# Refining an antibody Fv against CusF, change by change

The target was the bacterial copper and silver efflux protein CusF, and the starting design was an antibody Fv that sat across its strands and neighbouring loops. Nothing was measured in a laboratory: all structures and effects on binding are a model's predictions.

Target sequence: MQFTHTLLKALAIACISAAALAQTALPYTDGEVRKVDLSAQKITLKHGEIKNLEMPPMSMVFQVKNPALLEKIKAGDKVKFTAEQIGSALVVTDIQPAP

Starting design: VH: QVQLQQWGAGLLKPSETLSLTCAVYGGSFSDVSISWIRQPPGKGLEWIGEIDDDGETNYNPSLKSRVTMSVDTSKNQFSLKVSSVTAADTAVYFCARARLSYYSLDVWGKGTTVTVSS VL: QSVLTQPPSASGTPGQRVSISCSGSSSNSVGSRVWWYQQLPGTAPKLLIFFNKPRPSGVPDRFSGSKSGTSASLAISGLRSEDEADYYCAAPLSSEWDRVFGTGTKVTVL

Folding the sequences together gives this model.
């Protein structure tokens, strides 16, 4: 009796946590860095399809709210990144090198 | 206020090369592209292609073999050439700017009428 | 070849709402975002809507955009005589990275 209640509570918590994480995950997109502007906190990416933004492969300028993401990124780097629209702006939310 | 001025030859014979220029005034030249769009008389808009501030181009596949775009960054001038013109190239030609953050054609030139004699 | 199809015309009386559709063939550029342009007679086009819905500064809120799947719509509420113009949708295509304009819609104010 007591053992079965503990398992049900653990399963319910795990299910809620998994659903919450799934809702926040953004797909990664491949790209190549064309330009980094640290002072403006912007990055220009020649990117593949960005599924969550309904954008085909193209080159665009993205804002970067967390400038620490750009510390190891330079023009010519191949990267993988996540992006979303915040208001009318396109924002890189994560970016990392992709050898 | 960003403004675009366009100029170039308006009357051509078949087989000649169309050459148009678009100059950008009153704004930043970085992180932009210039598109060329044409409109035959009484018809809709046809995108010809674009060139960005780094000189990278993207052309309408149906025109690609005849189109060349270039940029002179020292003068903020963008050029369009269309080779081997025919009467089908008769149109009003527009240049238009997009900022690469939006890809919206948010500033347009007034257009240049190009007529190719038949 | 991918085509963005619009009705050739639409009409209304002052104060009415007019809607213009823009539809692709089966799958243009994975349901790409849509832009809308207004072209008044004898003038260059003007941007009305970008990224499906946002309006640039200076565009009145009686112009609204929406998108569902591969179909987009521009609505003009409170129609005015100065809205008599040609309207074009535009979108990039996934297979070619090219920008495609719709076939255009002439709006007449009766």
């Amino acid at each position: 009796m007591q053992f079965t209640h503990t398992l049900l509570k653990a399963l319910a918590i795990a299910c809620i946590s998994a659903a919450a994480l799934a809702q926040t995950a953004l797909p990664y997109t491949d790209g190549e860095v064309r330009k980094v502007d640290l002072s403006a906190q912007k990055i220009t990416l020649k990117h593949g399809e960005i599924k969550n933004l309904e954008m085909p492969p193209m080159s665009m300028v993205f804002q970067v709210k967390n400038p620490a993401l750009l510390e190891k990124i330079k023009a010519g780097d191949k990267v993988k990144f996540t992006a979303e629209q915040i208001g009318s702006a396109l924002v890189v939310t994560d970016i990392q090198p992709a050898p | 206020q960003v403004q675009l001025q366009q100029w170039g030859a308006g009357l051509l014979k078949p087989s000649e090369t169309l050459s148009l220029t678009c100059a950008v005034y009153g704004g930043s030249f970085s992180d932009v592209s210039i598109s060329w769009i044409r409109q035959p008389p009484g018809k809709g808009l046809e995108w010809i292609g674009e060139i960005d501030d780094d000189g990278e181009t993207n052309y309408n596949p149906s025109l690609k073999s005849r189109v060349t775009m270039s940029v002179d960054t020292s003068k903020n001038q963008f050029s369009l050439k269309v080779s081997s013109v025919t009467a089908a190239d008769t149109a009003v030609y527009f240049c238009a700017r997009a900022r690469l953050s939006y890809y919206s054609l948010d500033v347009w030139g007034k257009g240049t009428t190009v007529t190719v004699s038949s | 070849q991918s085509v963005l199809t619009q009705p050739p015309s639409a009409s209304g009386t002052p104060g009415q709402r007019v809607s213009i559709s823009c539809s692709g063939s089966s799958s243009n550029s994975v349901g790409s975002r849509v832009w809308w342009y207004q072209q008044l007679p004898g003038t260059a086009p003007k941007l009305l809507i970008f990224f499906n819905k946002p309006r640039p500064s200076g565009v009145p809120d009686r112009f609204s955009g929406s998108k569902s799947g591969t179909s987009a719509s521009l609505a003009i509420s409170g129609l005015r005589s100065e809205d008599e113009a040609d309207y074009y949708c535009a979108a990039p295509l996934s297979s070619e990275w090219d920008r495609v304009f719709g076939t255009g819609t002439k709006v007449t104010v009766l």

Binder residues are marked HC (heavy chain) or LC (light chain) and numbered sequentially along each chain; unmarked residues belong to CusF.

The heavy chain met a basic patch with acidic side chains. HC D52, HC D54 and HC E56 formed salt bridges with R34, while HC D31 and HC D53 paired with K35. In CDR-H3, HC L100 made a backbone hydrogen bond with V61, and HC Y103 lay against M58 and M60. On the light chain, LC R33 reached L53, E54 and Q85, LC F50 and LC F51 covered S88 and L90, and LC P92 and LC W97 met P56 and P57.

## 1. HC D52E + LC P92L

HC D52E + LC P92L gave a large predicted loss. The first change lengthened an acid paired with R34, and the second replaced a rigid ring resting on P56. The variant could not be placed reliably on CusF, so no new contacts were available to explain the result.

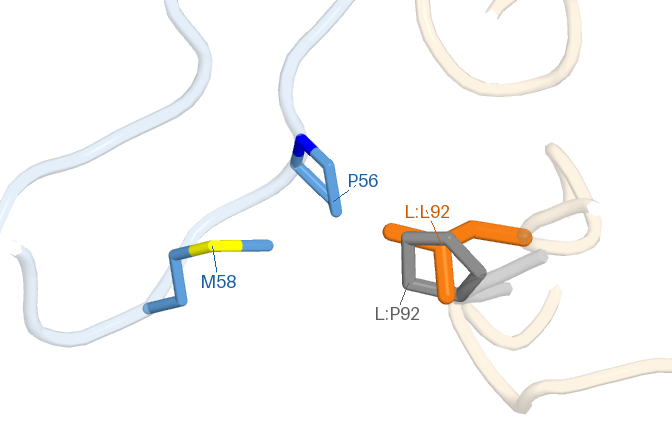
LC P92L beside P56 and M58, with the old side chain gray, the new one orange and target residues blue. These views use one predicted model apiece and draw its polar contacts as dashes; the discussion ignores those that don't recur across predictions.

## 2. LC F51S

With LC F51S, the Fv was predicted to bind far more weakly. This CDR-L2 phenylalanine had covered L90, a hydrophobic contact that a small, polar serine would struggle to replace. That remained an inference, because no dependable complex emerged.

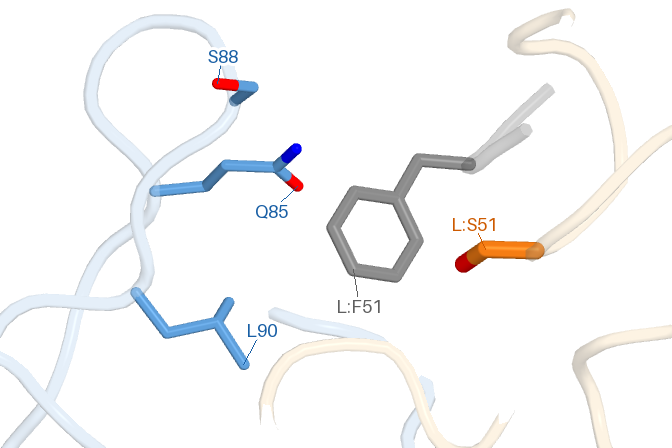
LC F51S with Q85, S88 and L90.

## 3. HC D54Y + LC G31K

HC D54Y + LC G31K outperformed the starting design in silico and became the incumbent. The CDR-H2 tyrosine traded a salt bridge for packing against R34, a contact that aromatic rings often make with arginine. LC K31, like the glycine, only grazed E54. Elsewhere, HC S30 and HC D31 gained hydrogen bonds to K35 and T44, respectively, while LC R33 lost its backbone bond with E54. Neither change could be credited alone.

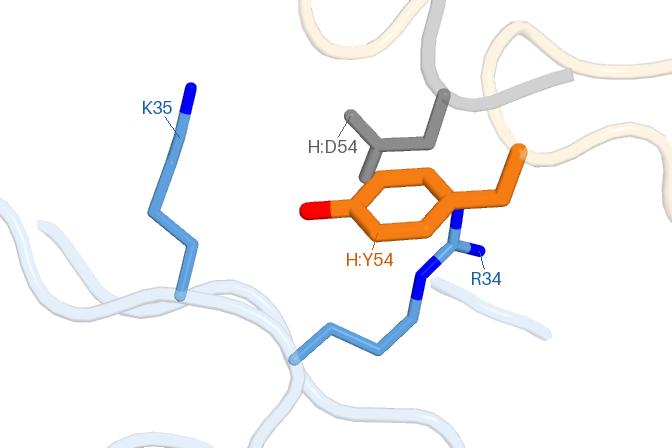
HC D54Y next to R34 and K35.

## 4. HC L100V + LC S32Y

The pair HC L100V + LC S32Y underperformed the incumbent in silico by a wide margin. The valine rested on M60 and V61 but lacked the leucine's backbone hydrogen bond, and HC Y103 lost its packing and hydrogen bond with S59. The tyrosine spread over E54, M55 and P56, a loop the serine had hardly reached. Extra packing apparently did not offset the disturbance along the strand.

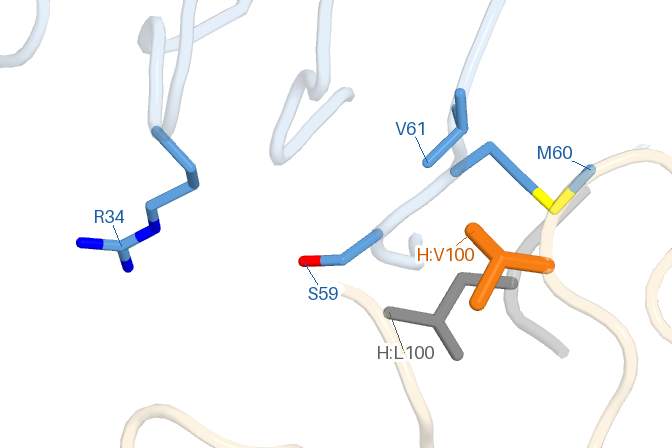
HC L100V among R34, S59, M60 and V61.

## 5. HC L100H + HC S101F + LC R33H + LC P92F

A large predicted loss followed HC L100H + HC S101F + LC R33H + LC P92F. HC H100 gave up the backbone bond with V61, and LC H33, shorter than arginine, kept the bond to L53 but not to Q85. HC F101 added packing on V61 and LC F92 on M58, yet HC Y103 came away from S59 and LC F50 from S88. The lost hydrogen bonds may have outweighed the new aromatic contacts.

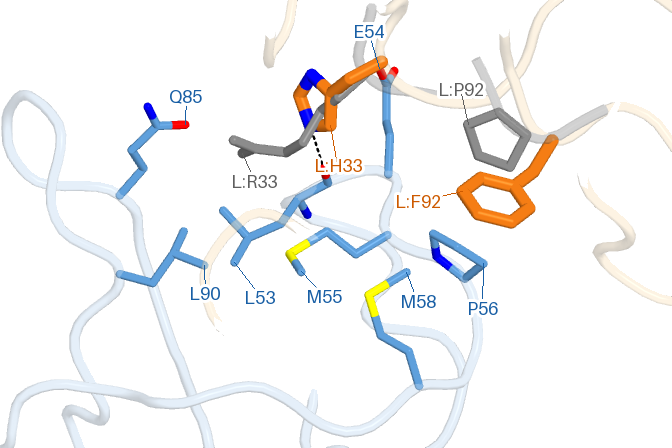
LC R33H and LC P92F with L53, E54, M55, P56, M58, Q85 and L90.

## 6. HC D31T + HC Y102W + LC P92K + LC S95I

HC D31T + HC Y102W + LC P92K + LC S95I was predicted to bind much more weakly. The neutral threonine still touched V61 but lost the aspartate's salt bridge with K35 and hydrogen bond to T44. HC W102 stayed peripheral, while LC K92 bonded to the P57 backbone and LC I95 leaned on that proline. The missing charge was a plausible cost, although HC Y103 also left S59 and LC W97 left M58.

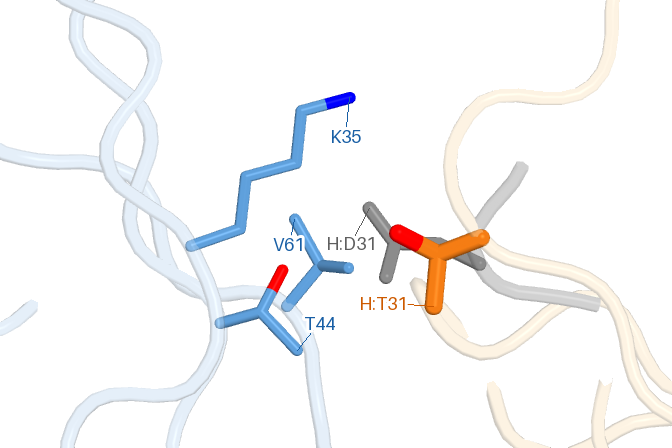
HC D31T near K35, T44 and V61.

## 7. LC K31N

LC K31N left predicted binding about level, and the incumbent stayed. Lysine and asparagine both merely brushed E54, suggesting that a positive charge at this CDR-L1 position contributed little.

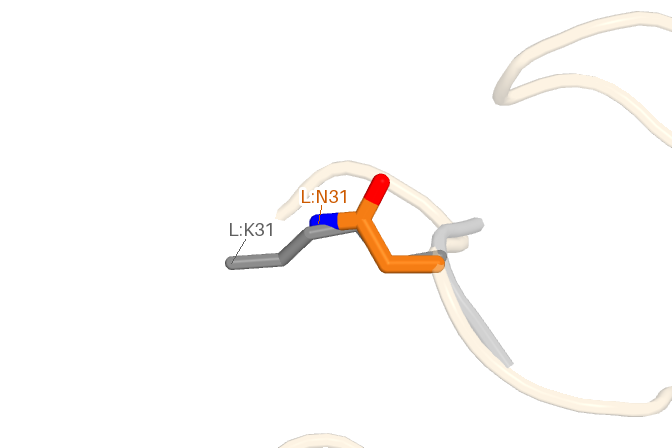
LC K31N, with no target residue close enough to draw.

## 8. LC P54F

LC P54F brought a predicted gain and was carried forward. The CDR-L2 proline had touched S88, whereas phenylalanine covered both G87 and S88. Glycine leaves a loop's backbone exposed, which probably offered the broad ring a surface to lie on.

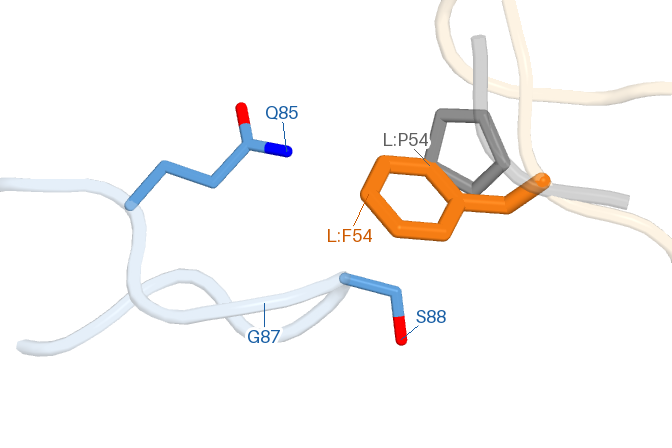
LC P54F alongside Q85, G87 and S88.

## 9. HC D52Q + HC Y54W + HC L100N + HC Y102L

In silico, HC D52Q + HC Y54W + HC L100N + HC Y102L greatly underperformed the new incumbent. Glutamine lost the salt bridge with R34, and tryptophan lay against R34 and T44 without the tyrosine's hydrogen bond to the R34 backbone. Asparagine dropped the backbone bond with V61. Although HC L102 reached M60 and HC D53 paired with K35, hydrogen bonds to K35, T44 and S59 disappeared, so the damage could have had several sources.

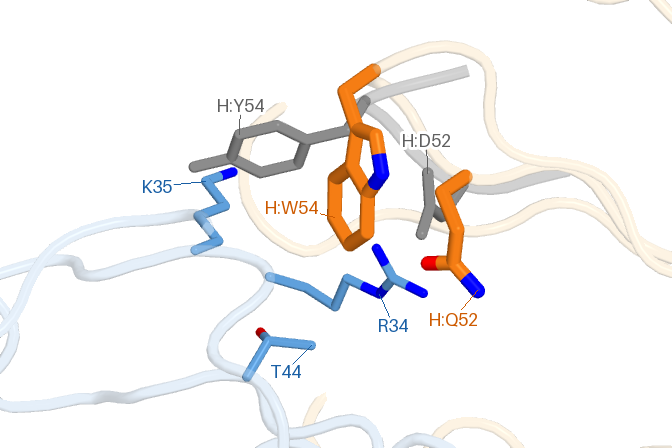
HC Y54W and HC D52Q near R34, K35 and T44, with the old binder laid onto the new pose.

## 10. LC P92V

The single change LC P92V produced a predicted loss. Valine contacted P56 as proline had, but other contacts shifted: HC Y103 left S59, HC L100 settled against S59 and M60, and LC W97 exchanged M58 for E49. Proline's rigidity may therefore have helped to position CDR-L3 and its neighbours, consistent with the losses in variants carrying leucine, phenylalanine or lysine here.

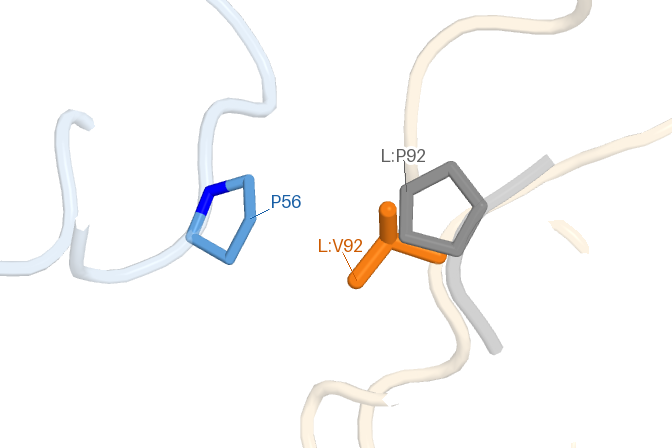
LC P92V beside P56.

## 11. HC S33L + HC Y102N + LC S32G + LC S95K

HC S33L + HC Y102N + LC S32G + LC S95K was predicted to bind more tightly and became the incumbent. None of these positions did more than skim CusF, before or after. The new contacts arose elsewhere, as HC D53 formed a salt bridge with R34, LC R33 pressed against L53 and LC F51 reached S88. The changes may have adjusted how the loops sat, but their separate effects were unresolved.

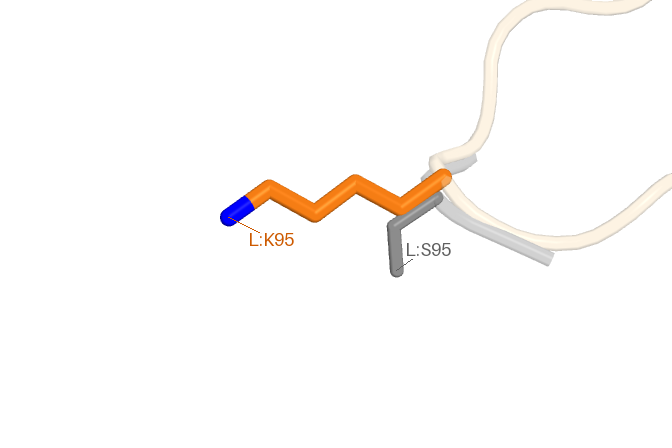
LC S95K, with no target residue near enough to be shown.

## 12. HC Y54D

The reversion HC Y54D made little predicted difference and was not kept. Aspartate still lay against R34, with a salt bridge replacing the tyrosine's bond to the backbone. The two arrangements seemed interchangeable in this background, leaving the source of the gain in trial 3 uncertain.

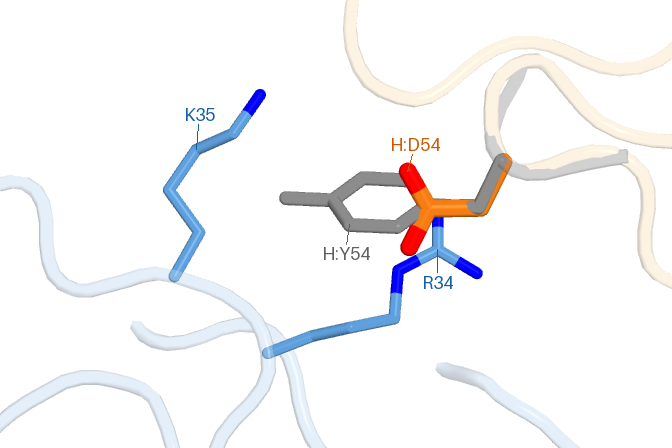
HC Y54D with R34 and K35.

## 13. HC Y54R

HC Y54R roughly matched the incumbent in silico, so tyrosine remained. Arginine preserved the packing and the hydrogen bond to the R34 backbone, although it brought like charges together and HC D53 lost its salt bridge. Since acidic, aromatic and basic residues fared alike, contact with R34 probably mattered more here than charge.

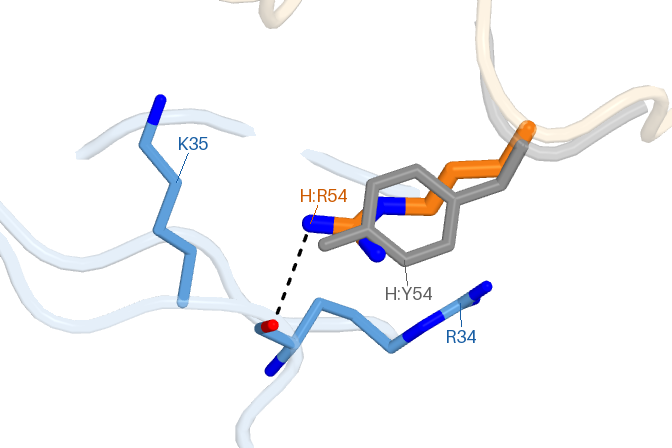
HC Y54R beside R34 and K35.

## 14. HC L100I

HC L100I, a change of side-chain branching alone, caused a large predicted loss. Isoleucine kept the backbone bond with V61 and added packing there, but HC D31 lost its contact with V61 and its bond to T44, and HC D53 parted from R34. The backbone bond was evidently not sufficient. Leucine's shape may have let the surrounding loops seat properly, which would also fit the losses involving valine, histidine and asparagine.

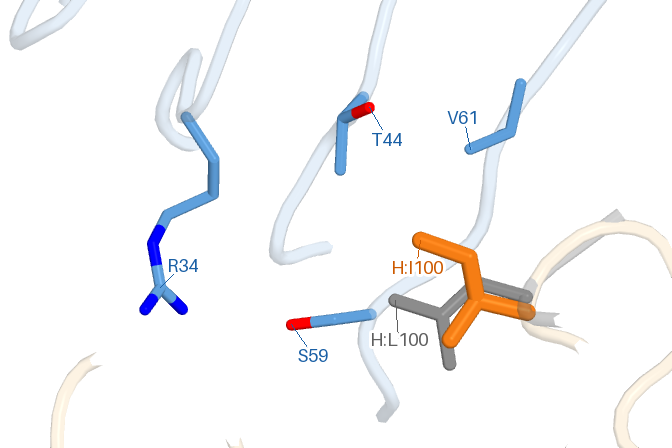
HC L100I among R34, T44, S59 and V61.

## 15. HC D31M + LC R33Y + LC K95I + LC W97Y

With HC D31M + LC R33Y + LC K95I + LC W97Y, the Fv was predicted to bind more weakly. Methionine touched T44 but lacked the aspartate's polar bonds. LC Y33 kept a hydrogen bond to Q85 and met M55 while losing L53. Neither LC I95 nor LC Y97 held a lasting contact, whereas the tryptophan had covered P56 and M58. HC D52 and HC D53 also lost their salt bridges with R34, so no single cause stood out.

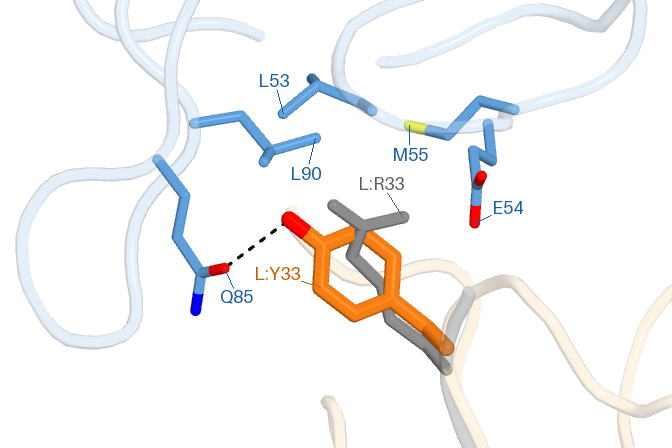
LC R33Y with L53, E54, M55, Q85 and L90.

## The final design

The incumbent from trial 11 was the best overall and was predicted to bind far more tightly than the starting design. It carried HC S33L + HC D54Y + HC Y102N + LC G31K + LC S32G + LC P54F + LC S95K.

Final design: VH: QVQLQQWGAGLLKPSETLSLTCAVYGGSFSDVLISWIRQPPGKGLEWIGEIDDYGETNYNPSLKSRVTMSVDTSKNQFSLKVSSVTAADTAVYFCARARLSNYSLDVWGKGTTVTVSS VL: QSVLTQPPSASGTPGQRVSISCSGSSSNSVKGRVWWYQQLPGTAPKLLIFFNKFRPSGVPDRFSGSKSGTSASLAISGLRSEDEADYYCAAPLSKEWDRVFGTGTKVTVL

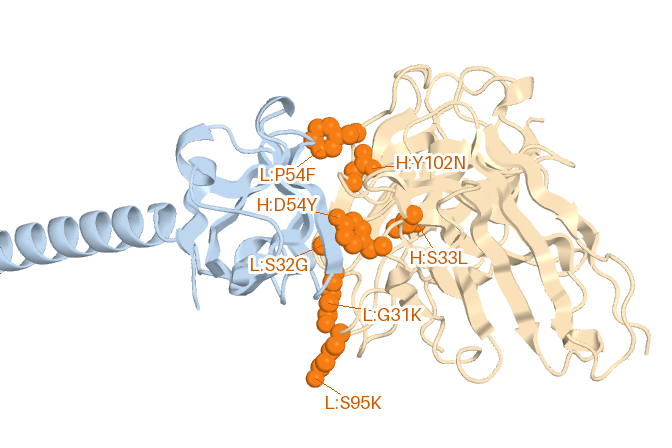
The final complex, with CusF pale blue, the binder pale orange and side chains that differ from the start as orange spheres.

## What CusF wants from a binder

The predictions favored acids facing the basic strands: HC D31 at K35, and HC D52, HC D53 and HC E56 around R34, with the last also reaching K46. HC position 54 accepted tyrosine, aspartate or arginine. Along the M58 to V61 strand, the preferred arrangement had leucine at HC position 100 and HC Y103 bonded to the S59 backbone, a bond missing from many weaker-ranked variants.

On the light chain, the predictions favored aromatic rings at LC F51 and LC F54 over G87, S88 and L90, and proline at LC position 92, each supported by a single change. The best design also kept LC R33 spanning L53 and Q85 and LC W97 on P56 and M58, though these were only altered in combinations.

The predictions argued against replacing HC L100 or LC P92, even conservatively, and against a small polar residue in place of LC F51. Less directly, they discouraged neutralizing HC D31 or HC D52 and adding bulk at the expense of existing hydrogen bonds.